The target was a nitroreductase from the Terrabacteria group.

Target sequence: MSRYRRSKVPTAPVMMGFPTVVLTTVGARTGVERTHMLGGFPDGDDAWLIVASKAGAATHPAWFINLAKKPDQIWLEVGNRKLRVVADSLQGKEREQALARIAEVAPRYGEYPKKTDREIPVIRLTPAG

Starting minibinder: DEIKEAILKALEGMSPRQKYKMMRRMWDAAQRSGDKSPATQRLKAILAAMLLELTMDYPEFDDEDEDDEEEQ

Co-folded model of the target and the binder:
């Protein structure tokens, strides 16, 4: 059963068939806020999944490193709402199943694991507080 | 959509890296303005989606996001 809702972001165009979200992390070395545009996939009523795919590259995206080192300083903007979030990196079967569900909506995500030996992280984001 | 069409026309003829830098600067400027008007919020949303699409094909751009030295 697909849990993906039709996007409710305020009439924002769905150019790739899934919502775009804005992730803010803080650089682990610099302390500078960095923003990243990512696909954001609903996970139930109050959570979103993001994927550290980097198009199947051999290394993790910088934001994943920042998120791991500064987990108290993460924000997610969905539509016109920006909120602080808590990150949970899915493991094992849960990660695999989440990535498979994402690939049903966005097939290119199913191709990235084939390009690399890196286990591609799938991160669940939930509102903090 | 008039906003998306205007962006596409402004980017016409640019390389992917040039498109990234221009759209990123536009998004950053809109963010810094603090303007919460519906028009600005829609502009930011369209730019974010276009930036995502571009970085899914050119992921190195997102890790290479630097000051645009050519802009002074």
């Amino acid at each position: 059963m697909s849990r993906y809702r039709r996007s409710k972001v305020p009439t924002a165009p769905v150019m790739m068939g899934f919502p775009t979200v804005v992730l803010t992390t803080v650089g682990a070395r610099t302390g500078v806020e960095r923003t990243h545009m990512l696909g954001g996939f609903p996970d139930g009523d109050d959570a979103w999944l993001i994927v550290a795919s980097k198009a199947g590259a051999a290394t993790h995206p910088a934001w994943f490193i920042n998120l791991a080192k500064k987990p108290d300083q993460i924000w997610l903007e969905v539509g016109n709402r920006k909120l602080r979030v808590v990150a949970d990196s899915l493991q094992g079967k849960e990660r695999e199943q989440a990535l498979a569900r994402i690939a049903e909506v966005a097939p290119r995500y199913g191709e990235y694991p084939k390009k690399t030996d890196r286990e591609i992280p799938v991160i669940r984001l939930t509102p903090a507080g | 959509d008039e906003i998306k069409e205007a962006i596409l026309k402004a980017l016409e003829g640019m390389s992917p890296r040039q498109k990234y830098k221009m759209m990123r600067r536009m998004w950053d400027a809109a963010q810094r303005s603090g303007d919460k008007s519906p028009a600005t919020q829609r502009l930011k949303a369209i730019l974010a989606a276009m930036l995502l699409e571009l970085t899914m094909d050119y992921p190195e751009f997102d890790d290479e996001d630097e000051d645009d030295e050519e802009e002074q």

All structures and binding outcomes here were computed rather than measured, and experiments might show otherwise.

The first mutant changed binder alanine 45 to glutamine, glutamate 66 to phenylalanine and aspartate 67 to alanine, all at positions without steady target contact. Predicted affinity was essentially unchanged, so the starting design remained the incumbent, the best so far. Phe66 lay against target Gly27, Arg34, Ala62 and Asn66, while Gln45 only grazed the surface and Ala67 stayed free. The added contact brought no evident net benefit.

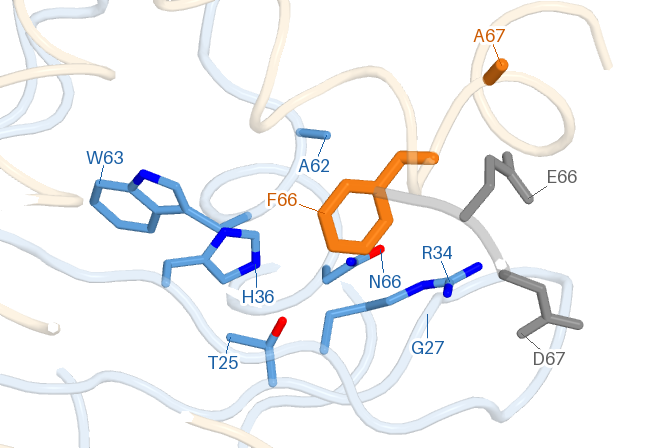
Glutamate 66 to phenylalanine and aspartate 67 to alanine near target Arg34, Ala62 and Asn66, with the old binder overlaid on the new pose (old side chains gray, new orange, target residues blue). Each close-up shows one of several predicted models, with close polar atoms joined by dashes; the text counts only contacts that most of the models share.

The second mutant combined arginine 24 to glutamate, glutamate 53 to lysine and aspartate 63 to arginine. Arg24 had hydrogen-bonded to target Thr35 and rested on Met37, Glu53 had touched target Met16, and Asp63 had formed a salt bridge with target Lys54 and a hydrogen bond to the Ala62 backbone. Predicted affinity decreased. Lys53 still met Met16, but Glu24 and Arg63 disengaged, the pose shifted, and binder Asp62 lost target His36. The charge reversals probably broke useful polar anchors, and Lys54 may have repelled Arg63.

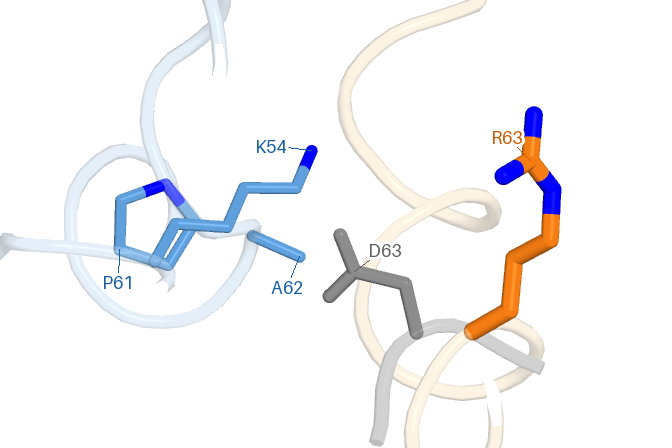
Aspartate 63 to arginine, with target Lys54, Pro61 and Ala62.

Next, lysine 4 to leucine was paired with glutamate 66 to phenylalanine. Of the old residues, only Lys4 had a steady partner, target Met15. The mutant scored about level with the incumbent. Leu4 left Met15 and Phe66 reached target Ala62, while binder Ala48 and Ala49 gained contacts. The Lys4 contact appeared either dispensable or offset by these gains.

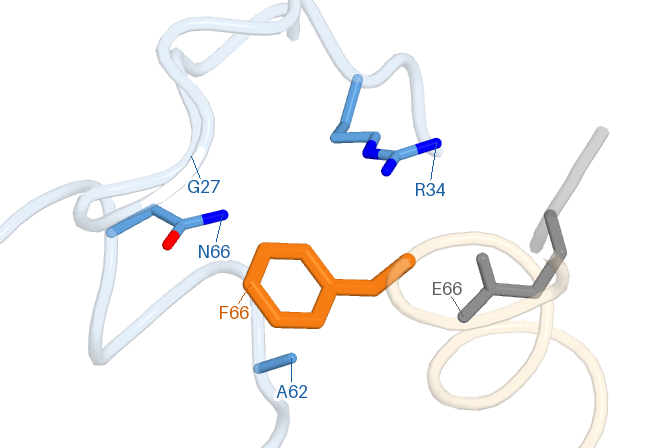
Glutamate 66 to phenylalanine near target Arg34 and Ala62, with the old binder overlaid on the new pose.

The fourth mutant carried glutamine 31 to methionine, leucine 51 to tyrosine and glutamate 53 to methionine. Gln31 had brushed target Glu77, while Leu51 and Glu53 had rested on target Met37 and Met16, respectively. It was a far poorer predicted binder. Tyr51 and Met53 kept those partners, Met31 had none, and the binder moved on the target. A bulky ring may have fitted badly against Met37, although no swap was tested alone.

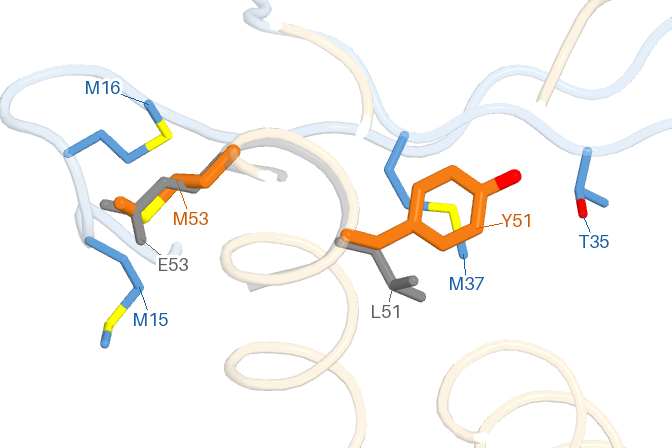
Glutamate 53 to methionine and leucine 51 to tyrosine, with target Met16 and Met37.

Methionine 56 to valine then came with aspartate 65 to glutamine. Met56 had nestled among target Met16, Phe18, Arg108, Tyr109 and Tyr112, whereas Asp65 had scarcely reached target Arg34. The pair was computed to be neutral. The shorter Val56 only skimmed its site, but Gln65 lay against Arg34 and hydrogen-bonded with it and with the target Thr35 backbone. Those bonds may have compensated for lost hydrophobic packing.

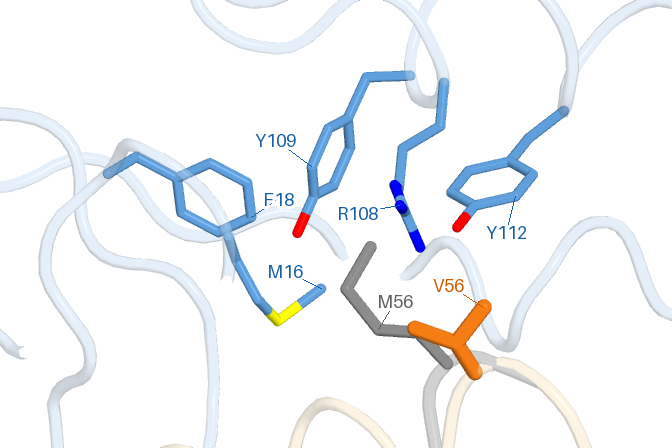
Methionine 56 to valine among target Met16, Phe18, Arg108, Tyr109 and Tyr112.

The sixth mutant changed leucine 51 to phenylalanine and proline 59 to leucine. Leu51 had contacted target Met37, and Pro59 had sat against target Lys54 and Ala55. Predicted affinity decreased sharply. The complex could not be modelled reliably, so no new contacts could be assigned. An aromatic at 51 again accompanied a large loss, but removing the rigid proline where the binder's third helix gave way to its fourth could also have been responsible.

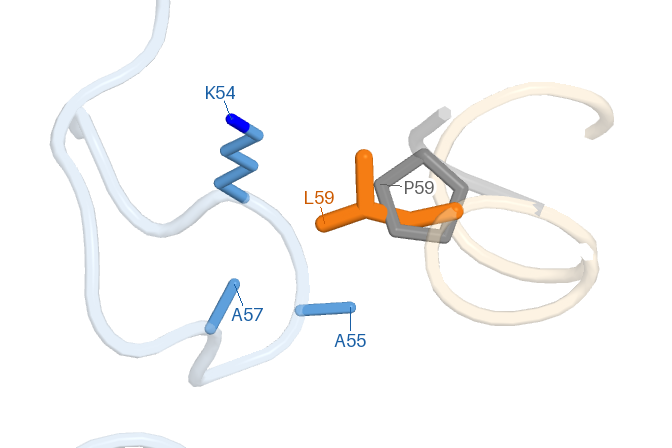
Proline 59 to leucine near target Lys54 and Ala55, with the mutant overlaid on the earlier pose.

Isoleucine 46 to serine was combined with aspartate 62 to glutamate. Ile46 had touched target Met15, and Asp62 had leaned on and hydrogen-bonded to target His36. Predicted binding hardly moved. Ser46 lost contact and Glu62 merely grazed target Met37, while binder Asp65 gained a backbone hydrogen bond with target Arg34. Neither original contact seemed essential.

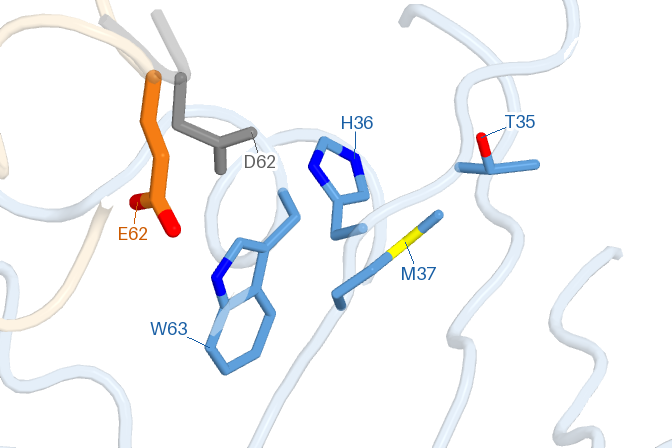
Aspartate 62 to glutamate beside target His36 and Met37.

The eighth mutant joined methionine 56 to tryptophan with aspartate 65 to glutamine, again altering the residues at the target's aromatic-rich patch and beside its Arg34. It was comparable to the incumbent by the score. Trp56 retained target Met16, Phe18 and Arg108 but not the tyrosines, and Gln65 repeated its hydrogen bonds. Position 56 appeared tolerant of size, though Gln65 could have masked a cost both times.

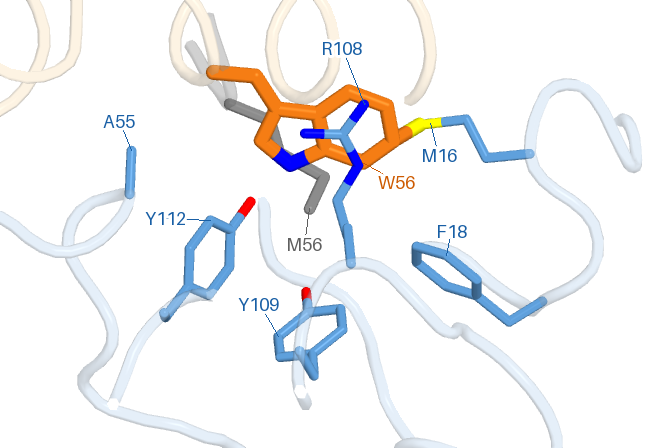
Methionine 56 to tryptophan, with target Met16, Phe18, Arg108 and Tyr112.

Glutamate 53 to threonine and aspartate 57 to isoleucine followed. Glu53 had lain against target Met16, and Asp57 had formed a salt bridge with target Arg108. Predicted affinity held steady. Thr53 made only glancing contact and Ile57 had no steady partner. The salt bridge may have contributed little, as is common for charge pairs exposed to water.

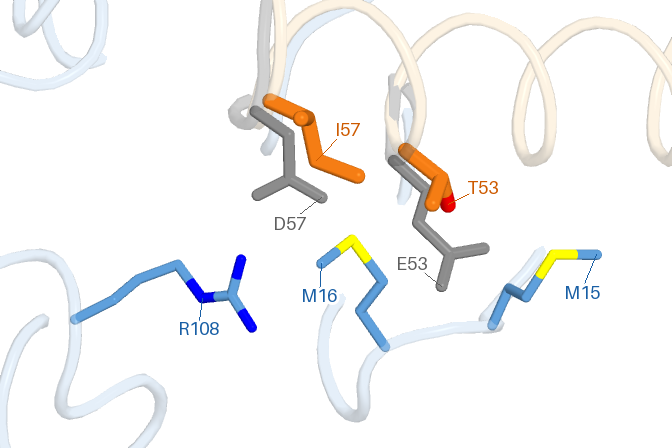
Glutamate 53 to threonine and aspartate 57 to isoleucine, with target Met15, Met16 and Arg108.

The tenth mutant changed arginine 24 to methionine and arginine 42 to alanine. Arg24 had engaged target Thr35 and Met37, while Arg42 had been free. The computed effect was negligible. Met24 gave up the Thr35 hydrogen bonds but stayed on Met37, and binder Gln31 gained a hydrogen bond to target Glu77. The contrast with Glu24 suggested that nonpolar packing could suffice here.

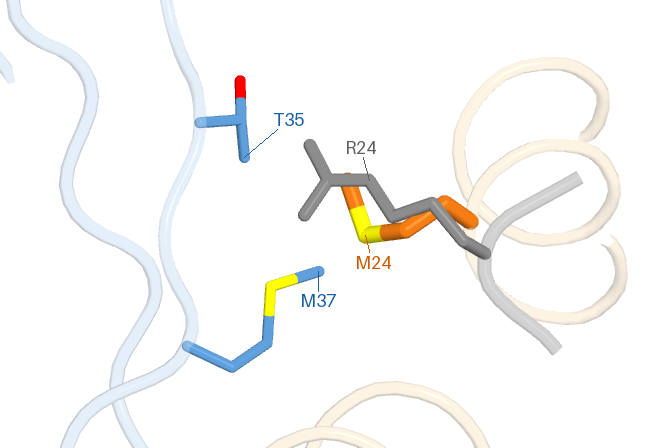
Arginine 24 to methionine beside target Thr35 and Met37.

Alanine 49 to methionine was tried with leucine 52 to methionine. Ala49 had touched target Met15, and Leu52 had sat among target Met16, Thr20, Met37 and Leu38. The result was an equivalent predicted binder, leaving the starting design in place. Met49 extended to target Pro13, Val14 and Thr20, and Met52 added target Phe18 to the leucine's partners. The cost of ordering flexible side chains may have cancelled the broader packing.

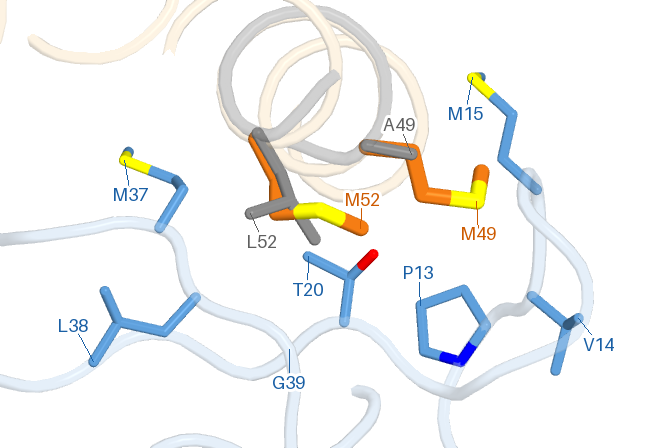
Leucine 52 to methionine and alanine 49 to methionine, with target Pro13, Met15, Thr20 and Met37.

The twelfth mutant combined leucine 51 to isoleucine, aspartate 62 to glutamate and glutamate 71 to serine. Leu51 had contacted target Met37, Asp62 had bonded to target His36, and Glu71 had no steady partner. Predicted affinity increased, and all three swaps passed into the new incumbent. In a shifted pose, Ile51 stayed on Met37, Glu62 lightly touched His36 and Met37, and Ser71 was free. Because Glu62 had appeared in a neutral mutant, a better fit of isoleucine was plausible, but the contacts did not explain the gain.

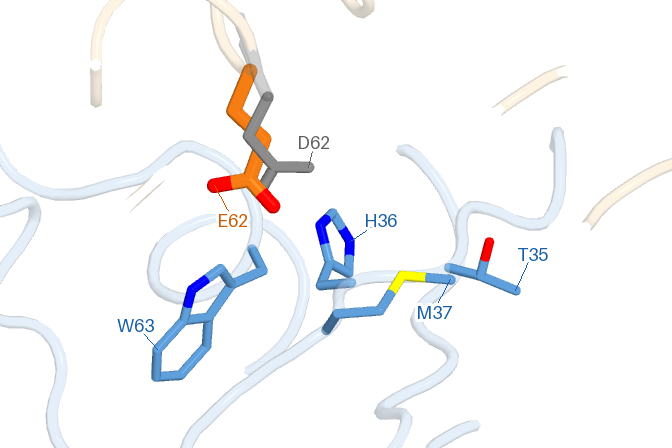
Aspartate 62 to glutamate, with target Thr35, His36, Met37 and Trp63.

On this background, arginine 24 to methionine was paired with glutamate 66 to tryptophan. Arg24 had held target Thr35 and Met37, and Glu66 had come to rest on target Arg34. Predicted affinity was about the same, and neither swap was kept. Met24 retained only Met37, and Trp66 found no steady partner. As the pose moved, binder Asp57 lost its salt bridge, while Glu62, Asp63 and Asp65 gained polar contacts that perhaps balanced the losses.

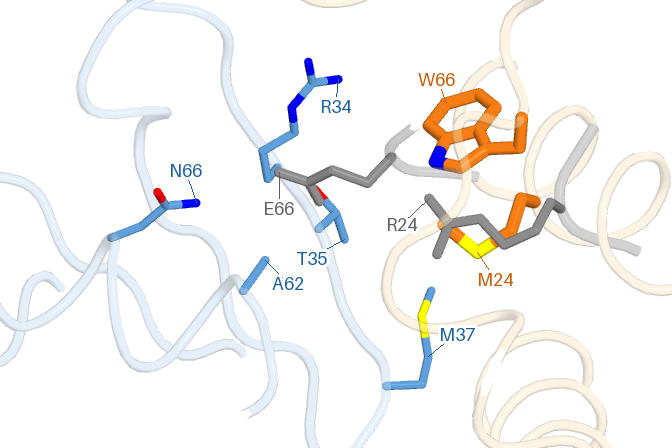
Arginine 24 to methionine and glutamate 66 to tryptophan, with target Arg34, Thr35 and Met37.

The fourteenth mutant carried isoleucine 46 to tryptophan, glutamate 62 to phenylalanine and glutamate 66 to glutamine. In the incumbent, Ile46 lacked steady contact, Glu62 skimmed target His36 and Met37, and Glu66 touched target Arg34. The combination was computed to be unfavorable. The binder repositioned, with Trp46, Phe62 and Gln66 meeting target Met15, Lys54 and Ala62, respectively. Leaving the target strand bearing Arg34 and His36 may have cost more than these contacts returned.

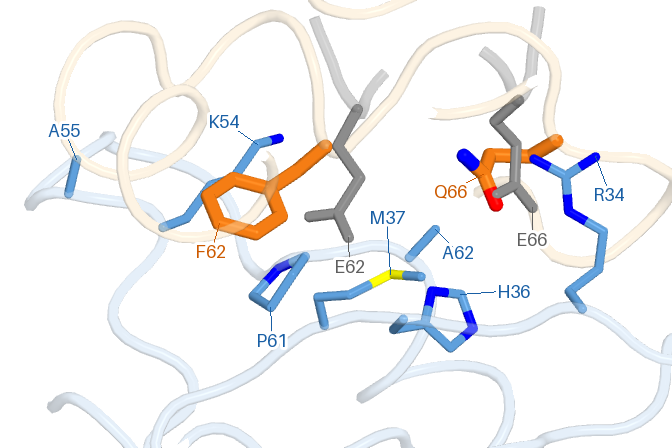
Glutamate 66 to glutamine and glutamate 62 to phenylalanine, with target Arg34, His36, Lys54 and Ala62.

Aspartate 65 to phenylalanine then accompanied glutamate 66 to phenylalanine. Asp65 had no steady partner, and Glu66 had lain against target Arg34. This mutant was superior by the score and became the incumbent. Phe66 covered target Arg34 and His36, binder Glu62 gained packing and a hydrogen bond with His36, and Phe65 stayed free. An aromatic ring suits the flat faces of arginine and histidine, which may explain the gain. However, Phe66 had appeared in two neutral mutants, so any benefit probably depended on Phe65 or the previously retained swaps.

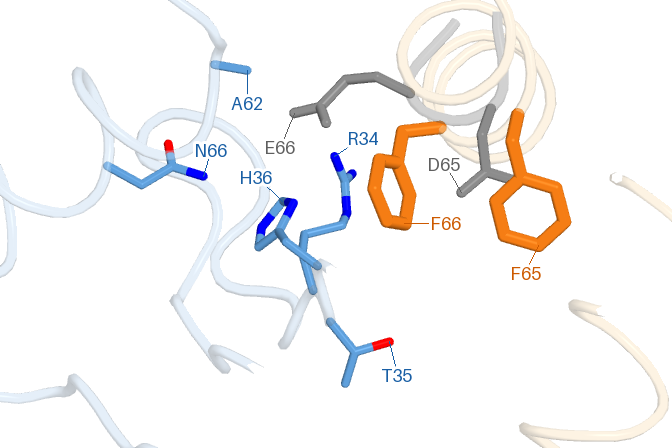
Glutamate 66 to phenylalanine and aspartate 65 to phenylalanine near target Arg34 and His36.

The sixteenth mutant changed alanine 49 to phenylalanine, leucine 52 to serine and threonine 55 to valine. Ala49 had touched target Met15, Leu52 had spanned target Met16, Thr20, Met37 and Leu38, and Thr55 had grazed Met37. It proved inferior by the score. Phe49 reached Met15 and Met16, but Ser52 kept only Met37 and Leu38, and Val55 was free. Binder Lys4 and Met56 also lost contacts. A small polar residue at 52 probably left the hydrophobic site underfilled, though the other swaps may have contributed.

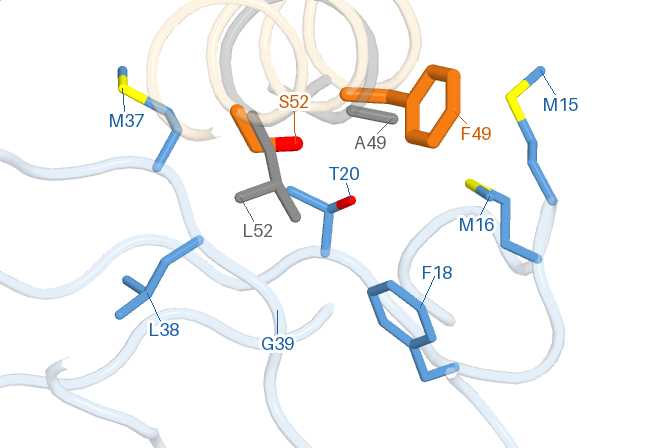
Leucine 52 to serine and alanine 49 to phenylalanine, with target Met15, Met16, Thr20 and Leu38.

The best design was therefore the fifteenth mutant, a far better predicted binder than the start, with a confidently modelled interface. Its new residues were Ile51, Glu62, Phe65, Phe66 and Ser71.

Final sequence: DEIKEAILKALEGMSPRQKYKMMRRMWDAAQRSGDKSPATQRLKAILAAMILELTMDYPEFEDEFFDDEESQ

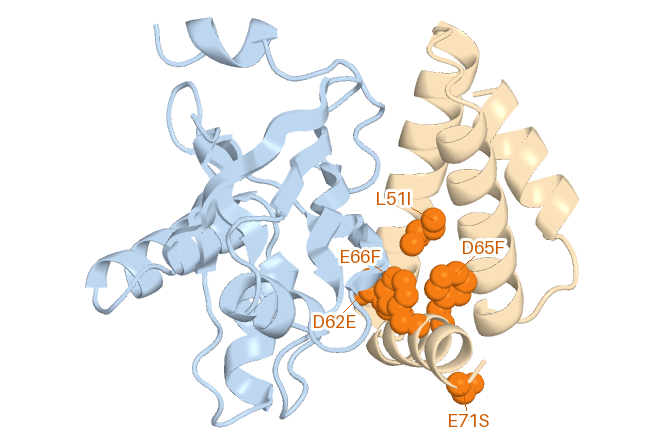
The final complex, with the target pale blue, the binder pale orange and side chains differing from the start as orange spheres.

Overall, the predictions favored a nonpolar binder face over target Met15, Met16 and Met37, supplied by Trp27, Ala49, Met50, Ile51, Leu52 and Met56. They preferred a branched aliphatic residue at 51 and accepted leucine or methionine at 52. Position 24 suited a long side chain reaching Met37, whereas 56 tolerated smaller or larger hydrophobic residues when Gln65 was present. Further along the binder, the favored arrangement placed Pro59 and an acidic residue at 63 by target Lys54, an acidic hydrogen-bond partner at 62 by target His36, and Phe66, introduced together with Phe65, over target Arg34 and His36. Binder Glu69 and Glu70 also formed salt bridges with that arginine.

The predictions most strongly disfavored mutants with an aromatic at 51, one of which also lacked Pro59. They also disfavored those with reversed charges at 24 and 63, serine at 52 or phenylalanine at 62, although each of these came with other swaps. Simply touching more of the target did not reliably raise predicted affinity.